# Fitting an antibody to a helical face of a bAvd-like protein

A tyrosine, neighbored by methionine and leucine, marks the helical site on our target, a bAvd-like domain-containing protein. Charged side chains lie farther along. The binder is an antibody Fv, numbered sequentially along each chain. All structures here are computed, so every effect on binding is a prediction, not a measurement.

Target: MEPIEEATKCYDQMLIVERYERVISYLYPIAQSIPSKHGVAREMFLKCLLGQVELFIVAGKSNQVSKLYAAHAGLAMLRFWLRFLAGIQKPHAMTPHQVETAQVLIAEVGRILGSWIGRVNRKGQAGK

Starting design: VH: EVQLVESGGGLIQPGGSLRLSCAASGLPIFIYYMHWVRQAPGKGLEWVSVLLILGSTSYADSVKGRFTISRNNSKNTLYLQMNSLRAEDTAIYYCARISIDESSSWGQGTLVTVSS VL: DIQMTQSPSSVSASVGDRVTITCRASQGISIFLAWYQQKPGKAPQLLIYAADKLQSGVPPRFSGSGSGTDFTLTITSLQPEDFASYYCQQLANRARLTFGGGTKVEIK

The two are predicted to dock like this:
Amino acid sequence: MEPIEEATKCYDQMLIVERYERVISYLYPIAQSIPSKHGVAREMFLKCLLGQVELFIVAGKSNQVSKLYAAHAGLAMLRFWLRFLAGIQKPHAMTPHQVETAQVLIAEVGRILGSWIGRVNRKGQAGK
Amino acid sequence: EVQLVESGGGLIQPGGSLRLSCAASGLPIFIYYMHWVRQAPGKGLEWVSVLLILGSTSYADSVKGRFTISRNNSKNTLYLQMNSLRAEDTAIYYCARISIDESSSWGQGTLVTVSS
Amino acid sequence: DIQMTQSPSSVSASVGDRVTITCRASQGISIFLAWYQQKPGKAPQLLIYAADKLQSGVPPRFSGSGSGTDFTLTITSLQPEDFASYYCQQLANRARLTFGGGTKVEIK
């Protein structure tokens, strides 16, 4: 009984991290090319991009739905930084194509997270 | 939709070299864990190599030091450079994107024959 | 490496039979096991992922079970198109995958 529940949580965490690795693999080299003139924005973006992994791992190791919502907020923050970087001029930080591709990859991560939150919420309701 | 097409197989003498290619369509291959898997005639599947995220590599012990996995991102193509080939390297070589869920995909394979 | 011991190596069966194939890992792999079907001259096709989840389009006569070290693929009513080779594969170590030795399901 409990080993099956641990395996299910392990699967959700491993799946979302696997999908998020695609986001990192795409955005990390792009972020390294952001001009030094925008260095503060670049650093904030990189911290958000890489820090998201901790949020998924903590959510997977916890019994608290609040950790899943924190991971959801982290994705929203990442989407904010993409919009912000797309709007930077003199010099340009990210192309519209790069942002669009990243949003497609992030959307898949978001669907996995949404399904995970839904399962945890339903389980909590059934237990009451 | 991702499609994978292998090429570069053929007949080679022991000690020779070949480079296999895997052309991919769809999203960039550098965002996936990309693998080579081989199957000797009449035998089972054997994992050969992986290109991990951000460029790290891993190899089966049977090919380590002789084979090199690499990619060209602009051509969206994965490679397997095979050196010091032996008769036991004779196999169909598959290119694969392998995931923990249903999204795995495989090419149709390319035959490598190592024979005098 | 995580060794995958698959048995039997072959089985002769008739249409309608129940076929059971087992796979044992040399160390715990949780549910990170996939089953593949391969027909002659074709690439492997995913049947089951995460030990017990059916790939889209796979008939419900296929089922997987197990976690940890011991896993089973079951075909509950063998059909003519099911005569093929079957392989298990661990994904617990994503940097070093391993396959079972395979099971050939043949017509009796």
């Amino acid at each position: 009984m409990e080993p099956i529940e641990e395996a299910t949580k392990c699967y959700d965490q491993m799946l979302i991290v696997e999908r998020y690795e695609r986001v990192i693999s795409y955005l990390y080299p792009i972020a390294q090319s952001i001009p030094s003139k925008h260095g503060v924005a670049r650093e904030m973006f990189l911290k958000c991009l890489l820090g998201q992994v901790e949020l998924f791992i903590v959510a997977g190791k916890s019994n608290q739905v609040s950790k899943l919502y924190a991971a959801h907020a982290g994705l929203a923050m990442l989407r904010f930084w993409l919009r912000f970087l797309a709007g930077i001029q003199k010099p340009h930080a990210m192309t519209p194509h790069q942002v669009e591709t990243a949003q497609v990859l992030i959307a898949e991560v978001g669907r996995i997270l949404g399904s995970w939150i839904g399962r945890v919420n339903r389980k909590g309701q059934a237990g009451k | 939709e991702v499609q994978l097409v292998e090429s570069g197989g053929g007949l080679i003498q022991p000690g020779g070299s070949l480079r296999l290619s895997c052309a991919a369509s769809g999203l960039p291959i550098f965002i996936y864990y990309m693998h080579w898997v081989r199957q000797a005639p009449g035998k089972g599947l054997e994992w050969v190599s992986v290109l991990l995220i951000l460029g790290s590599t891993s190899y089966a012990d049977s090919v380590k030091g002789r084979f090199t996995i690499s990619r060209n991102n602009s051509k969206n193509t994965l490679y397997l450079q095979m050196n010091s080939l032996r008769a036991e390297d004779t196999a169909i070589y598959y290119c694969a994107r392998i995931s923990i869920d249903e999204s795995s995909s495989w090419g149709q394979g390319t035959l490598v024959t190592v024979s005098s | 490496d995580i060794q995958m011991t698959q048995s039997p190596s072959s089985v002769s069966a008739s249409v309608g039979d129940r076929v059971t194939i087992t796979c044992r890992a040399s160390q715990g792999i949780s549910i990170f096991l996939a089953w593949y079907q391969q027909k002659p001259g074709k690439a492997p096709q995913l049947l089951i992922y995460a030990a017990d989840k059916l790939q889209s389009g796979v008939p419900p006569r296929f089922s997987g079970s197990g976690s940890g070290t011991d896993f089973t693929l079951t075909i509950t009513s063998l059909q003519p198109e099911d005569f093929a080779s079957y392989y298990c594969q661990q994904l617990a170590n994503r940097a070093r995958l391993t396959f079972g030795g395979g099971t050939k399901v043949e017509i009796k």

## Trial 1

What follows from heavy-chain p.Ser99Trp + p.Ile100Arg + p.Asp101Met? In this CDR-H3 stretch, Ser99 hydrogen-bonds to target Glu18, Ile100 lies against target Tyr11, Met14 and Leu15, and Asp101 forms a salt bridge with target Arg19.

The variant heavily underperforms the starting design in silico. No reliable pose emerges. Placing a charge on a hydrophobic patch while removing a salt bridge is probably costly.

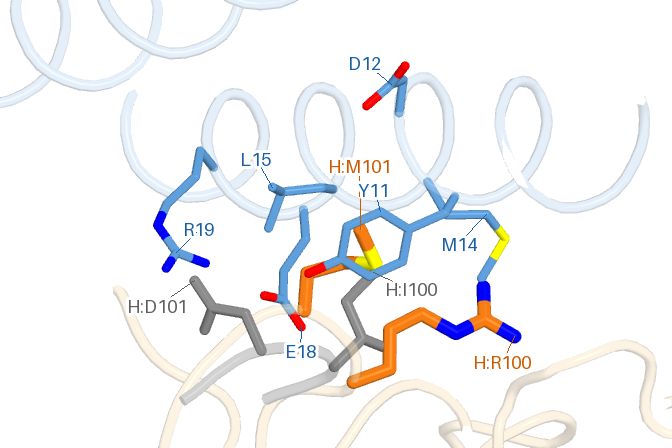
Heavy-chain p.Ile100Arg + p.Asp101Met on the earlier pose, with old side chains gray, new ones orange, and target residues including Tyr11, Leu15 and Arg19 blue. Each close-up shows one of several predicted models, with close polar atoms joined by dashes; a bond that most other predictions lack is treated as absent in the text.

## Trial 2

How does heavy-chain p.Ile31Leu fare with light-chain p.Phe32Asn? Ile31 touches target Arg22, Ser25, Tyr26 and Leu105, while Phe32 covers target Cys10, Tyr11 and Met14.

In silico, the pair outperforms the start by a wide margin and becomes the running best. Leu31 rests on target Arg22, adding a backbone hydrogen bond, and Asn32 keeps only Met14. Heavy-chain Tyr33 and Ile53 gain contact with target Glu18 and Arg22, respectively. The antibody may sit more comfortably, though neither mutation can be credited alone.

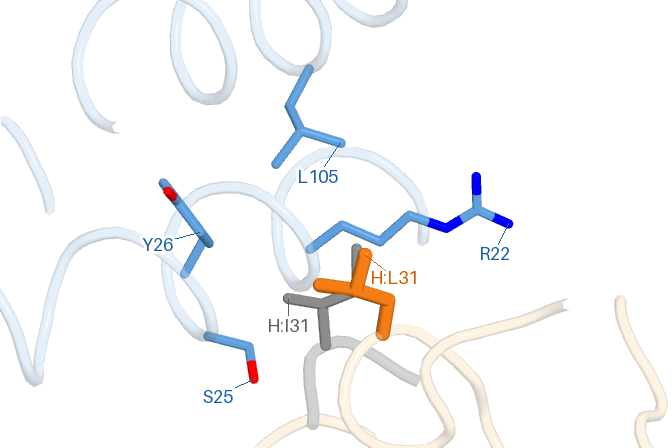
Heavy-chain p.Ile31Leu beside target Arg22, Ser25, Tyr26 and Leu105.

## Trial 3

What about heavy-chain p.Ile53Phe + p.Asp101Tyr with light-chain p.Ser30Arg? Ile53 leans on target Glu21 and Arg22, Asp101 touches Leu15 and pairs with Arg19, and Ser30 has no stable partner.

This design badly underperforms in silico. The pose changes: Phe53 meets target Lys47, Leu50 and Gly51, Tyr101 meets Ile24, and Arg30 pairs with Glu18. Added bulk and the missing Arg19 bridge may disfavor the earlier arrangement.

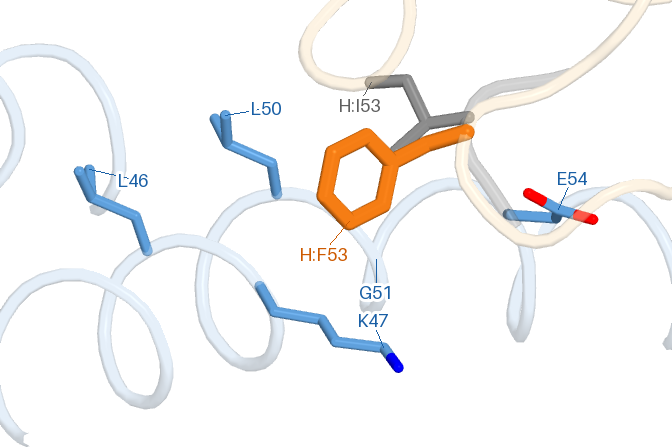
Heavy-chain p.Ile53Phe near target Lys47, Leu50 and Glu54, with the old binder laid onto the new pose.

## Trial 4

What does heavy-chain p.Ile53Thr + p.Leu54Ile + p.Ile100Val do? Ile53 and Leu54 together cover target Glu21, Arg22, Ile24 and Ser25. Ile100 occupies the Tyr11 patch, with a backbone bond to Glu18.

The result underperforms the running best in silico. Val100 keeps the patch, its backbone now bonding to target Tyr11. Thr53 trades its packing for a backbone bond to Ser25, and Ile54 loses Glu21. Thinner coverage of Glu21 is a plausible cause.

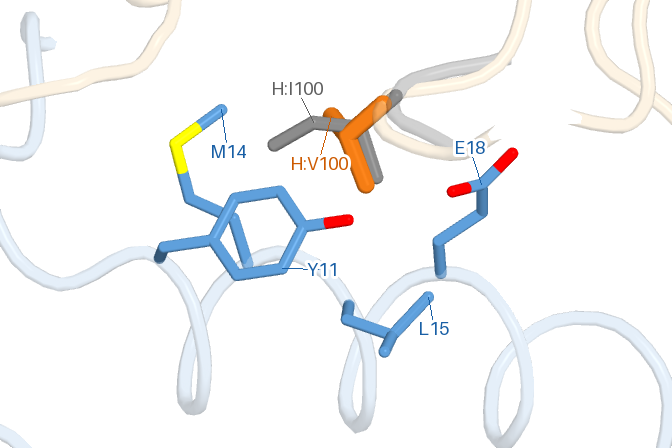
Heavy-chain p.Ile100Val with target Tyr11, Met14, Leu15 and Glu18.

## Trial 5

How does the interface respond to heavy-chain p.Phe30Leu + p.Tyr33Glu and light-chain p.Arg94Gly? Phe30 contacts target Ser25 and Tyr26. Tyr33 lies against target Glu18 and Glu21, hydrogen-bonding to the latter, and Arg94 only grazes Met14 and Glu18.

In silico it underperforms severely, and the antibody cannot be placed with confidence. Repulsion is the likely reason, as a new carboxylate faces the target's glutamates while a nearby positive charge disappears.

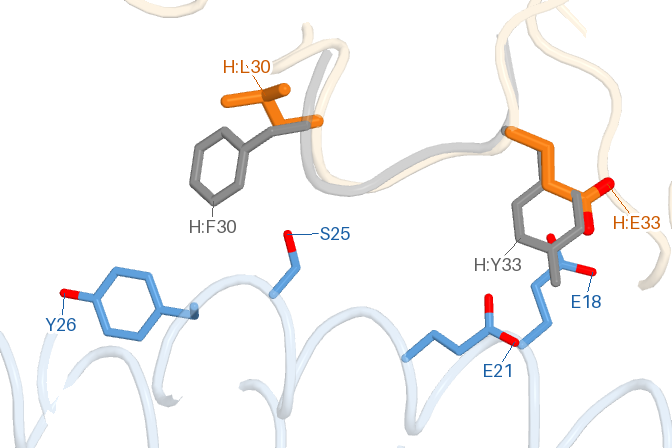
Heavy-chain p.Phe30Leu + p.Tyr33Glu on the earlier pose, near target Glu18, Glu21, Ser25 and Tyr26.

## Trial 6

What comes of heavy-chain p.Phe30Ser + p.Ser99Lys? Phe30 sits against target Ser25 and Tyr26, and Ser99 now just brushes Glu18 and Arg19.

The variant roughly matches the running best in silico and is not kept. Ser30 makes no lasting contact, and Lys99 approaches the like charges of target Arg19 and Arg22. Both positions seem tolerant, unless their effects cancel.

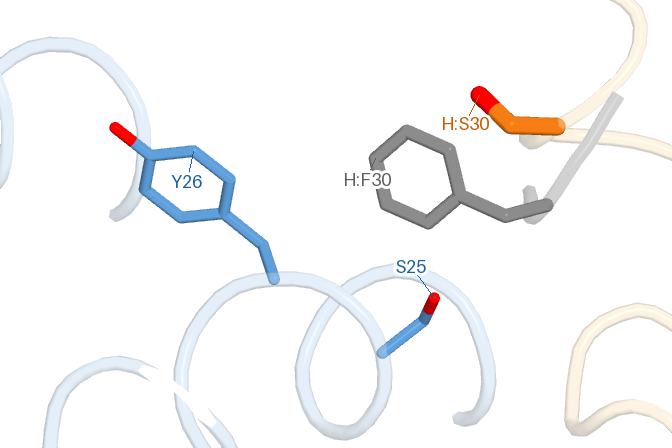
Heavy-chain p.Phe30Ser beside target Ser25 and Tyr26.

## Trial 7

Where does heavy-chain p.Leu52Lys + p.Ile100Leu with light-chain p.Ser30Gly lead? Of these residues, only Ile100 steadily engages the target, at Tyr11, Met14, Leu15 and Glu18.

This combination outperforms the running best in silico and replaces it. Leu100 holds the hydrophobic patch and bonds to target Tyr11 through the backbone. Lys52 finds no steady partner, Gly30 skims target Ala7, and light-chain Ile31 gains contact there. Leucine's shape may suit the patch, although its share is not isolated.

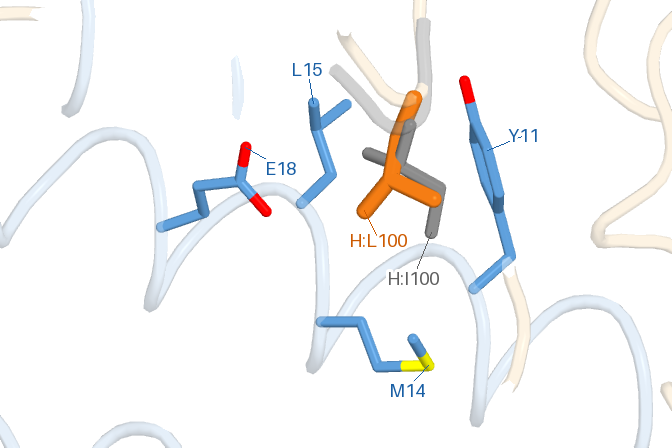
Heavy-chain p.Ile100Leu with target Tyr11, Met14, Leu15 and Glu18.

## Trial 8

What happens with heavy-chain p.Leu100Ile and light-chain p.Ala50Tyr + p.Ala92Val? Leu100 and Ala50 both touch target Tyr11, while Ala92 scarcely reaches Met14.

The design underperforms in silico. Tyr50 hydrogen-bonds to target Tyr11, Val92 remains marginal, and heavy-chain Glu102 gains salt bridges to target Arg19 and Arg22. However, Ile100 lacks the backbone bond, and light-chain Ile31 and Asn32 lose target Ala7 and Met14, respectively. The larger side chains may nudge the light chain away.

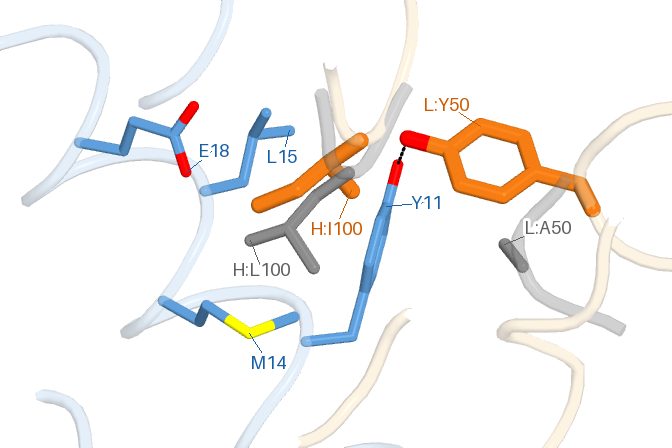
Heavy-chain p.Leu100Ile and light-chain p.Ala50Tyr around target Tyr11, Met14 and Leu15.

## Trial 9

How do heavy-chain p.Phe30Asn + p.Ser104His and light-chain p.Ala92Tyr compare? Phe30 contacts target Ser25 and Tyr26, Ser104 has no regular partner, and Ala92 is at the fringe of Met14.

Together they outperform the running best in silico, and all are carried forward. Tyr92 settles against target Met14, while Asn30 and His104 make no steady contact. An aromatic ring on methionine is a favorable pairing and the likeliest contributor.

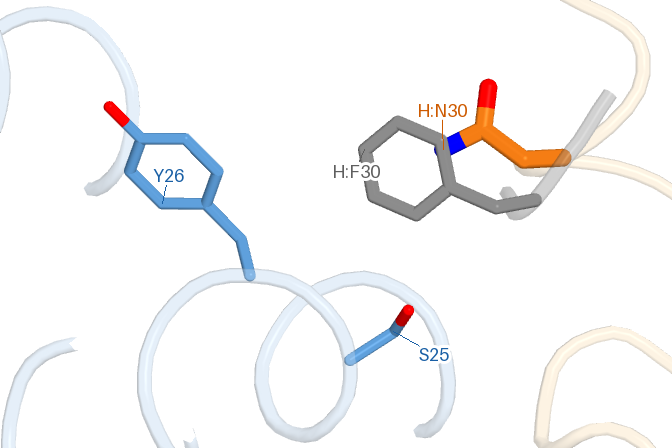
Heavy-chain p.Phe30Asn beside target Ser25 and Tyr26.

## Trial 10

What results from heavy-chain p.Leu31Asp + p.Ile53Arg + p.Leu100Phe? Leu31 and Ile53 both lean on target Arg22, and Leu100 fills the Tyr11 patch.

The variant underperforms drastically in silico, with no trustworthy pose. Target Arg22 may prefer nonpolar neighbors along its stem to charged ones, and phenylalanine may crowd the patch.

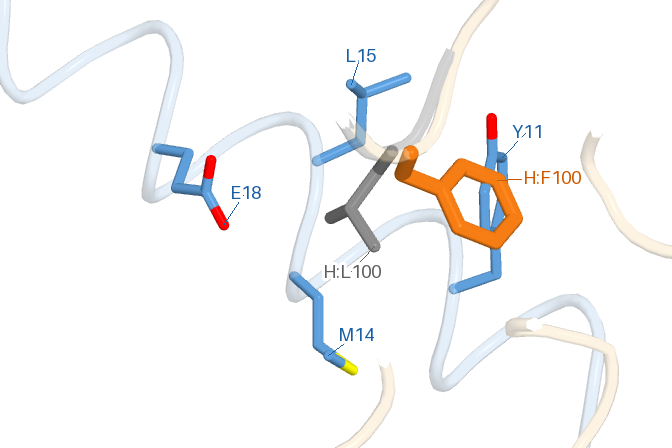
Heavy-chain p.Leu100Phe on the earlier pose, with target Tyr11, Met14, Leu15 and Glu18.

## Trial 11

What is the effect of heavy-chain p.Ile53Pro + p.Leu54Phe with light-chain p.Tyr92Gly? Ile53 contacts target Glu21 and Arg22, Leu54 spans Glu21, Ile24 and Ser25, and Tyr92 covers Met14.

In silico, these mutations underperform. Phe54 keeps leucine's partners, but Pro53 and Gly92 hardly reach the target. Heavy-chain Leu100 loses packing on target Tyr11, and heavy-chain Leu31 loses its bond to Arg22. Both ends of the interface appear to loosen.

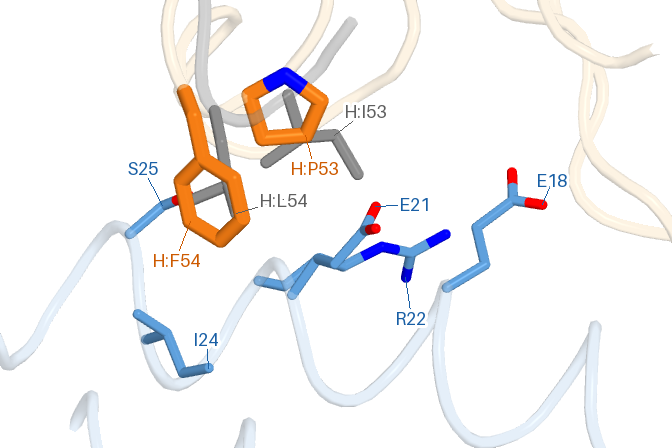
Heavy-chain p.Ile53Pro + p.Leu54Phe near target Glu21, Arg22, Ile24 and Ser25.

## Trial 12

How does heavy-chain p.Tyr33Lys + p.Ile53Met do with light-chain p.Asn32Asp? Tyr33 spans target Glu18 and Glu21, Ile53 touches Glu21 and Arg22, and Asn32 meets Met14.

It underperforms the running best greatly in silico. Met53 and Asp32 retain their contacts, and Lys33 pairs with target Glu18 but abandons Glu21. Heavy-chain Leu31 and Leu54 also lose packing, on target Arg22 and on Glu21 and Ile24, respectively. A salt bridge seemingly cannot replace the ring's fit.

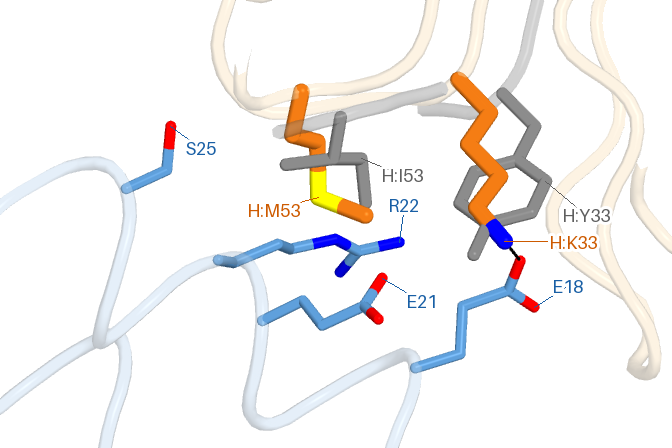
Heavy-chain p.Tyr33Lys + p.Ile53Met near target Glu18, Glu21 and Arg22.

## Trial 13

What about heavy-chain p.Leu100Tyr with light-chain p.Arg94Gly? Leu100 sits on the Tyr11 patch, while Arg94 now lies along target Met14 and forms a salt bridge with Glu18.

The pair underperforms in silico. Tyr100 keeps leucine's contacts and adds target Glu18, but Gly94 has no steady partner and light-chain Asn32 leaves Met14. Losing the bridge and cover over Met14 probably outweighs new hydrogen bonds from heavy-chain Ser99 and Ser103.

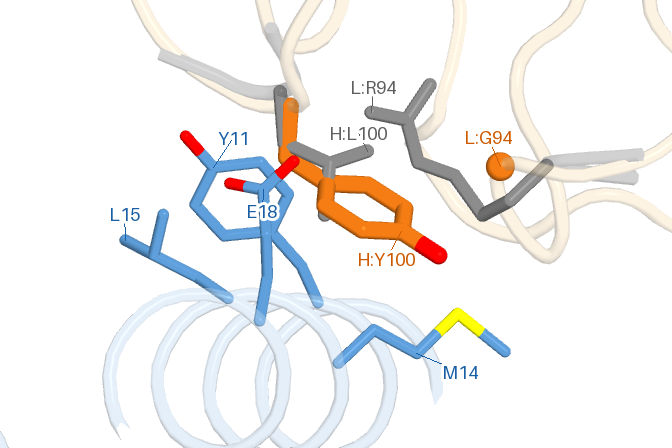
Heavy-chain p.Leu100Tyr and light-chain p.Arg94Gly with target Tyr11, Met14, Leu15 and Glu18.

## Trial 14

What does heavy-chain p.Tyr33Arg + p.Ile53His bring? Both original residues rest on target Glu21, with Tyr33 also reaching Glu18 and Ile53 reaching Arg22.

This variant underperforms in silico. Arg33 bridges both target glutamates and His53 hydrogen-bonds to Glu21, yet heavy-chain Leu31 and Leu54 shed the same packing as in trial 12. Shape may matter more here than complementary charge.

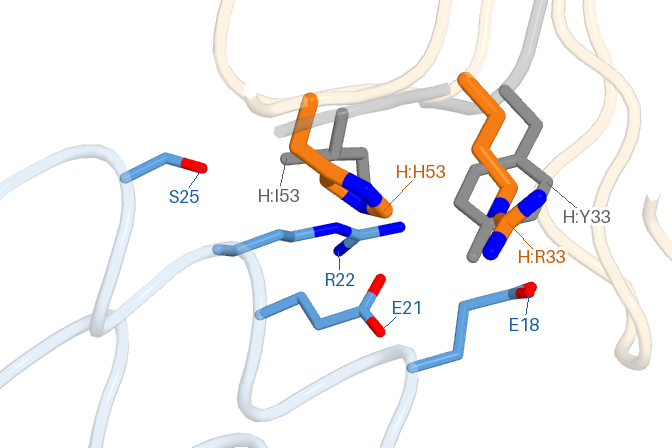
Heavy-chain p.Tyr33Arg + p.Ile53His near target Glu18, Glu21 and Arg22.

## Trial 15

How do heavy-chain p.Tyr32Phe + p.Ile53Leu and light-chain p.Tyr92Arg fare? Tyr32 and Ile53 both contact target Arg22, Ile53 also touches Glu21, and Tyr92 lies on Met14.

In silico, the design underperforms the running best. Each new residue keeps its predecessor's partners, and only heavy-chain Leu54 loses one, target Glu21. The contacts do little to explain the drop.

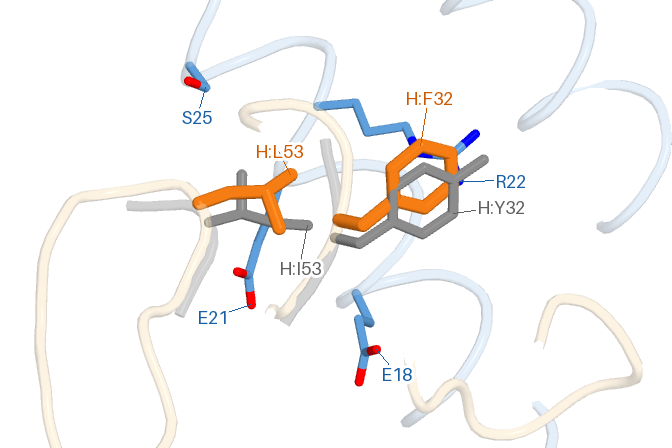
Heavy-chain p.Tyr32Phe + p.Ile53Leu near target Glu21, Arg22 and Ser25.

## What this target wants

The best design comes from trial 9 and includes the mutations of trials 2 and 7. It far outperforms the start in silico, with a confidently predicted interface.

Final design: VH: EVQLVESGGGLIQPGGSLRLSCAASGLPINLYYMHWVRQAPGKGLEWVSVLKILGSTSYADSVKGRFTISRNNSKNTLYLQMNSLRAEDTAIYYCARISLDESHSWGQGTLVTVSS VL: DIQMTQSPSSVSASVGDRVTITCRASQGIGINLAWYQQKPGKAPQLLIYAADKLQSGVPPRFSGSGSGTDFTLTITSLQPEDFASYYCQQLYNRARLTFGGGTKVEIK

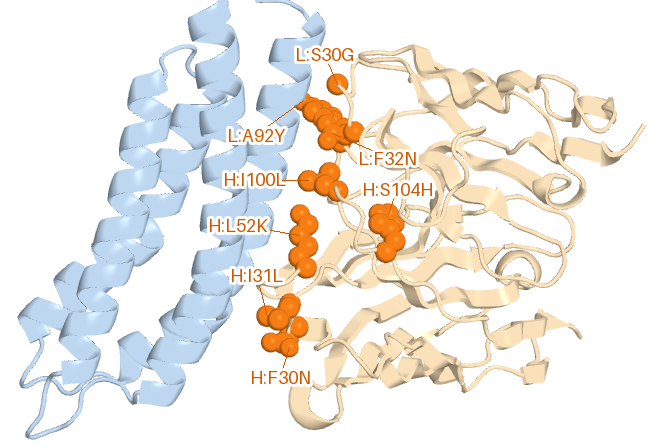
The final complex, with the target pale blue, the binder pale orange, and side chains that differ from the start as orange spheres.

The predictions favor close nonpolar packing on target Tyr11, Met14 and Leu15, with leucine at heavy-chain 100. Around it, they favor light-chain Ile31 and a small Ala50 against Tyr11, and light-chain Asn32 and Tyr92 against Met14. Salt bridges run from light-chain Arg94 to target Glu18 and from heavy-chain Asp101 to target Arg19.

Around target Glu21 and Arg22, the favored heavy-chain side chains are uncharged: aromatic Tyr32 and Tyr33, and aliphatic Leu31, Ile53 and Leu54. Heavy-chain 30 appears not to need its ring.

Since mutations always come in groups, the cautions are inferences. The predictions argue against charge at heavy-chain 31, 33 or 100, aromatic bulk at heavy-chain 100, replacing heavy-chain Ile53, removing either salt bridge, and trading established packing for extra polar bonds.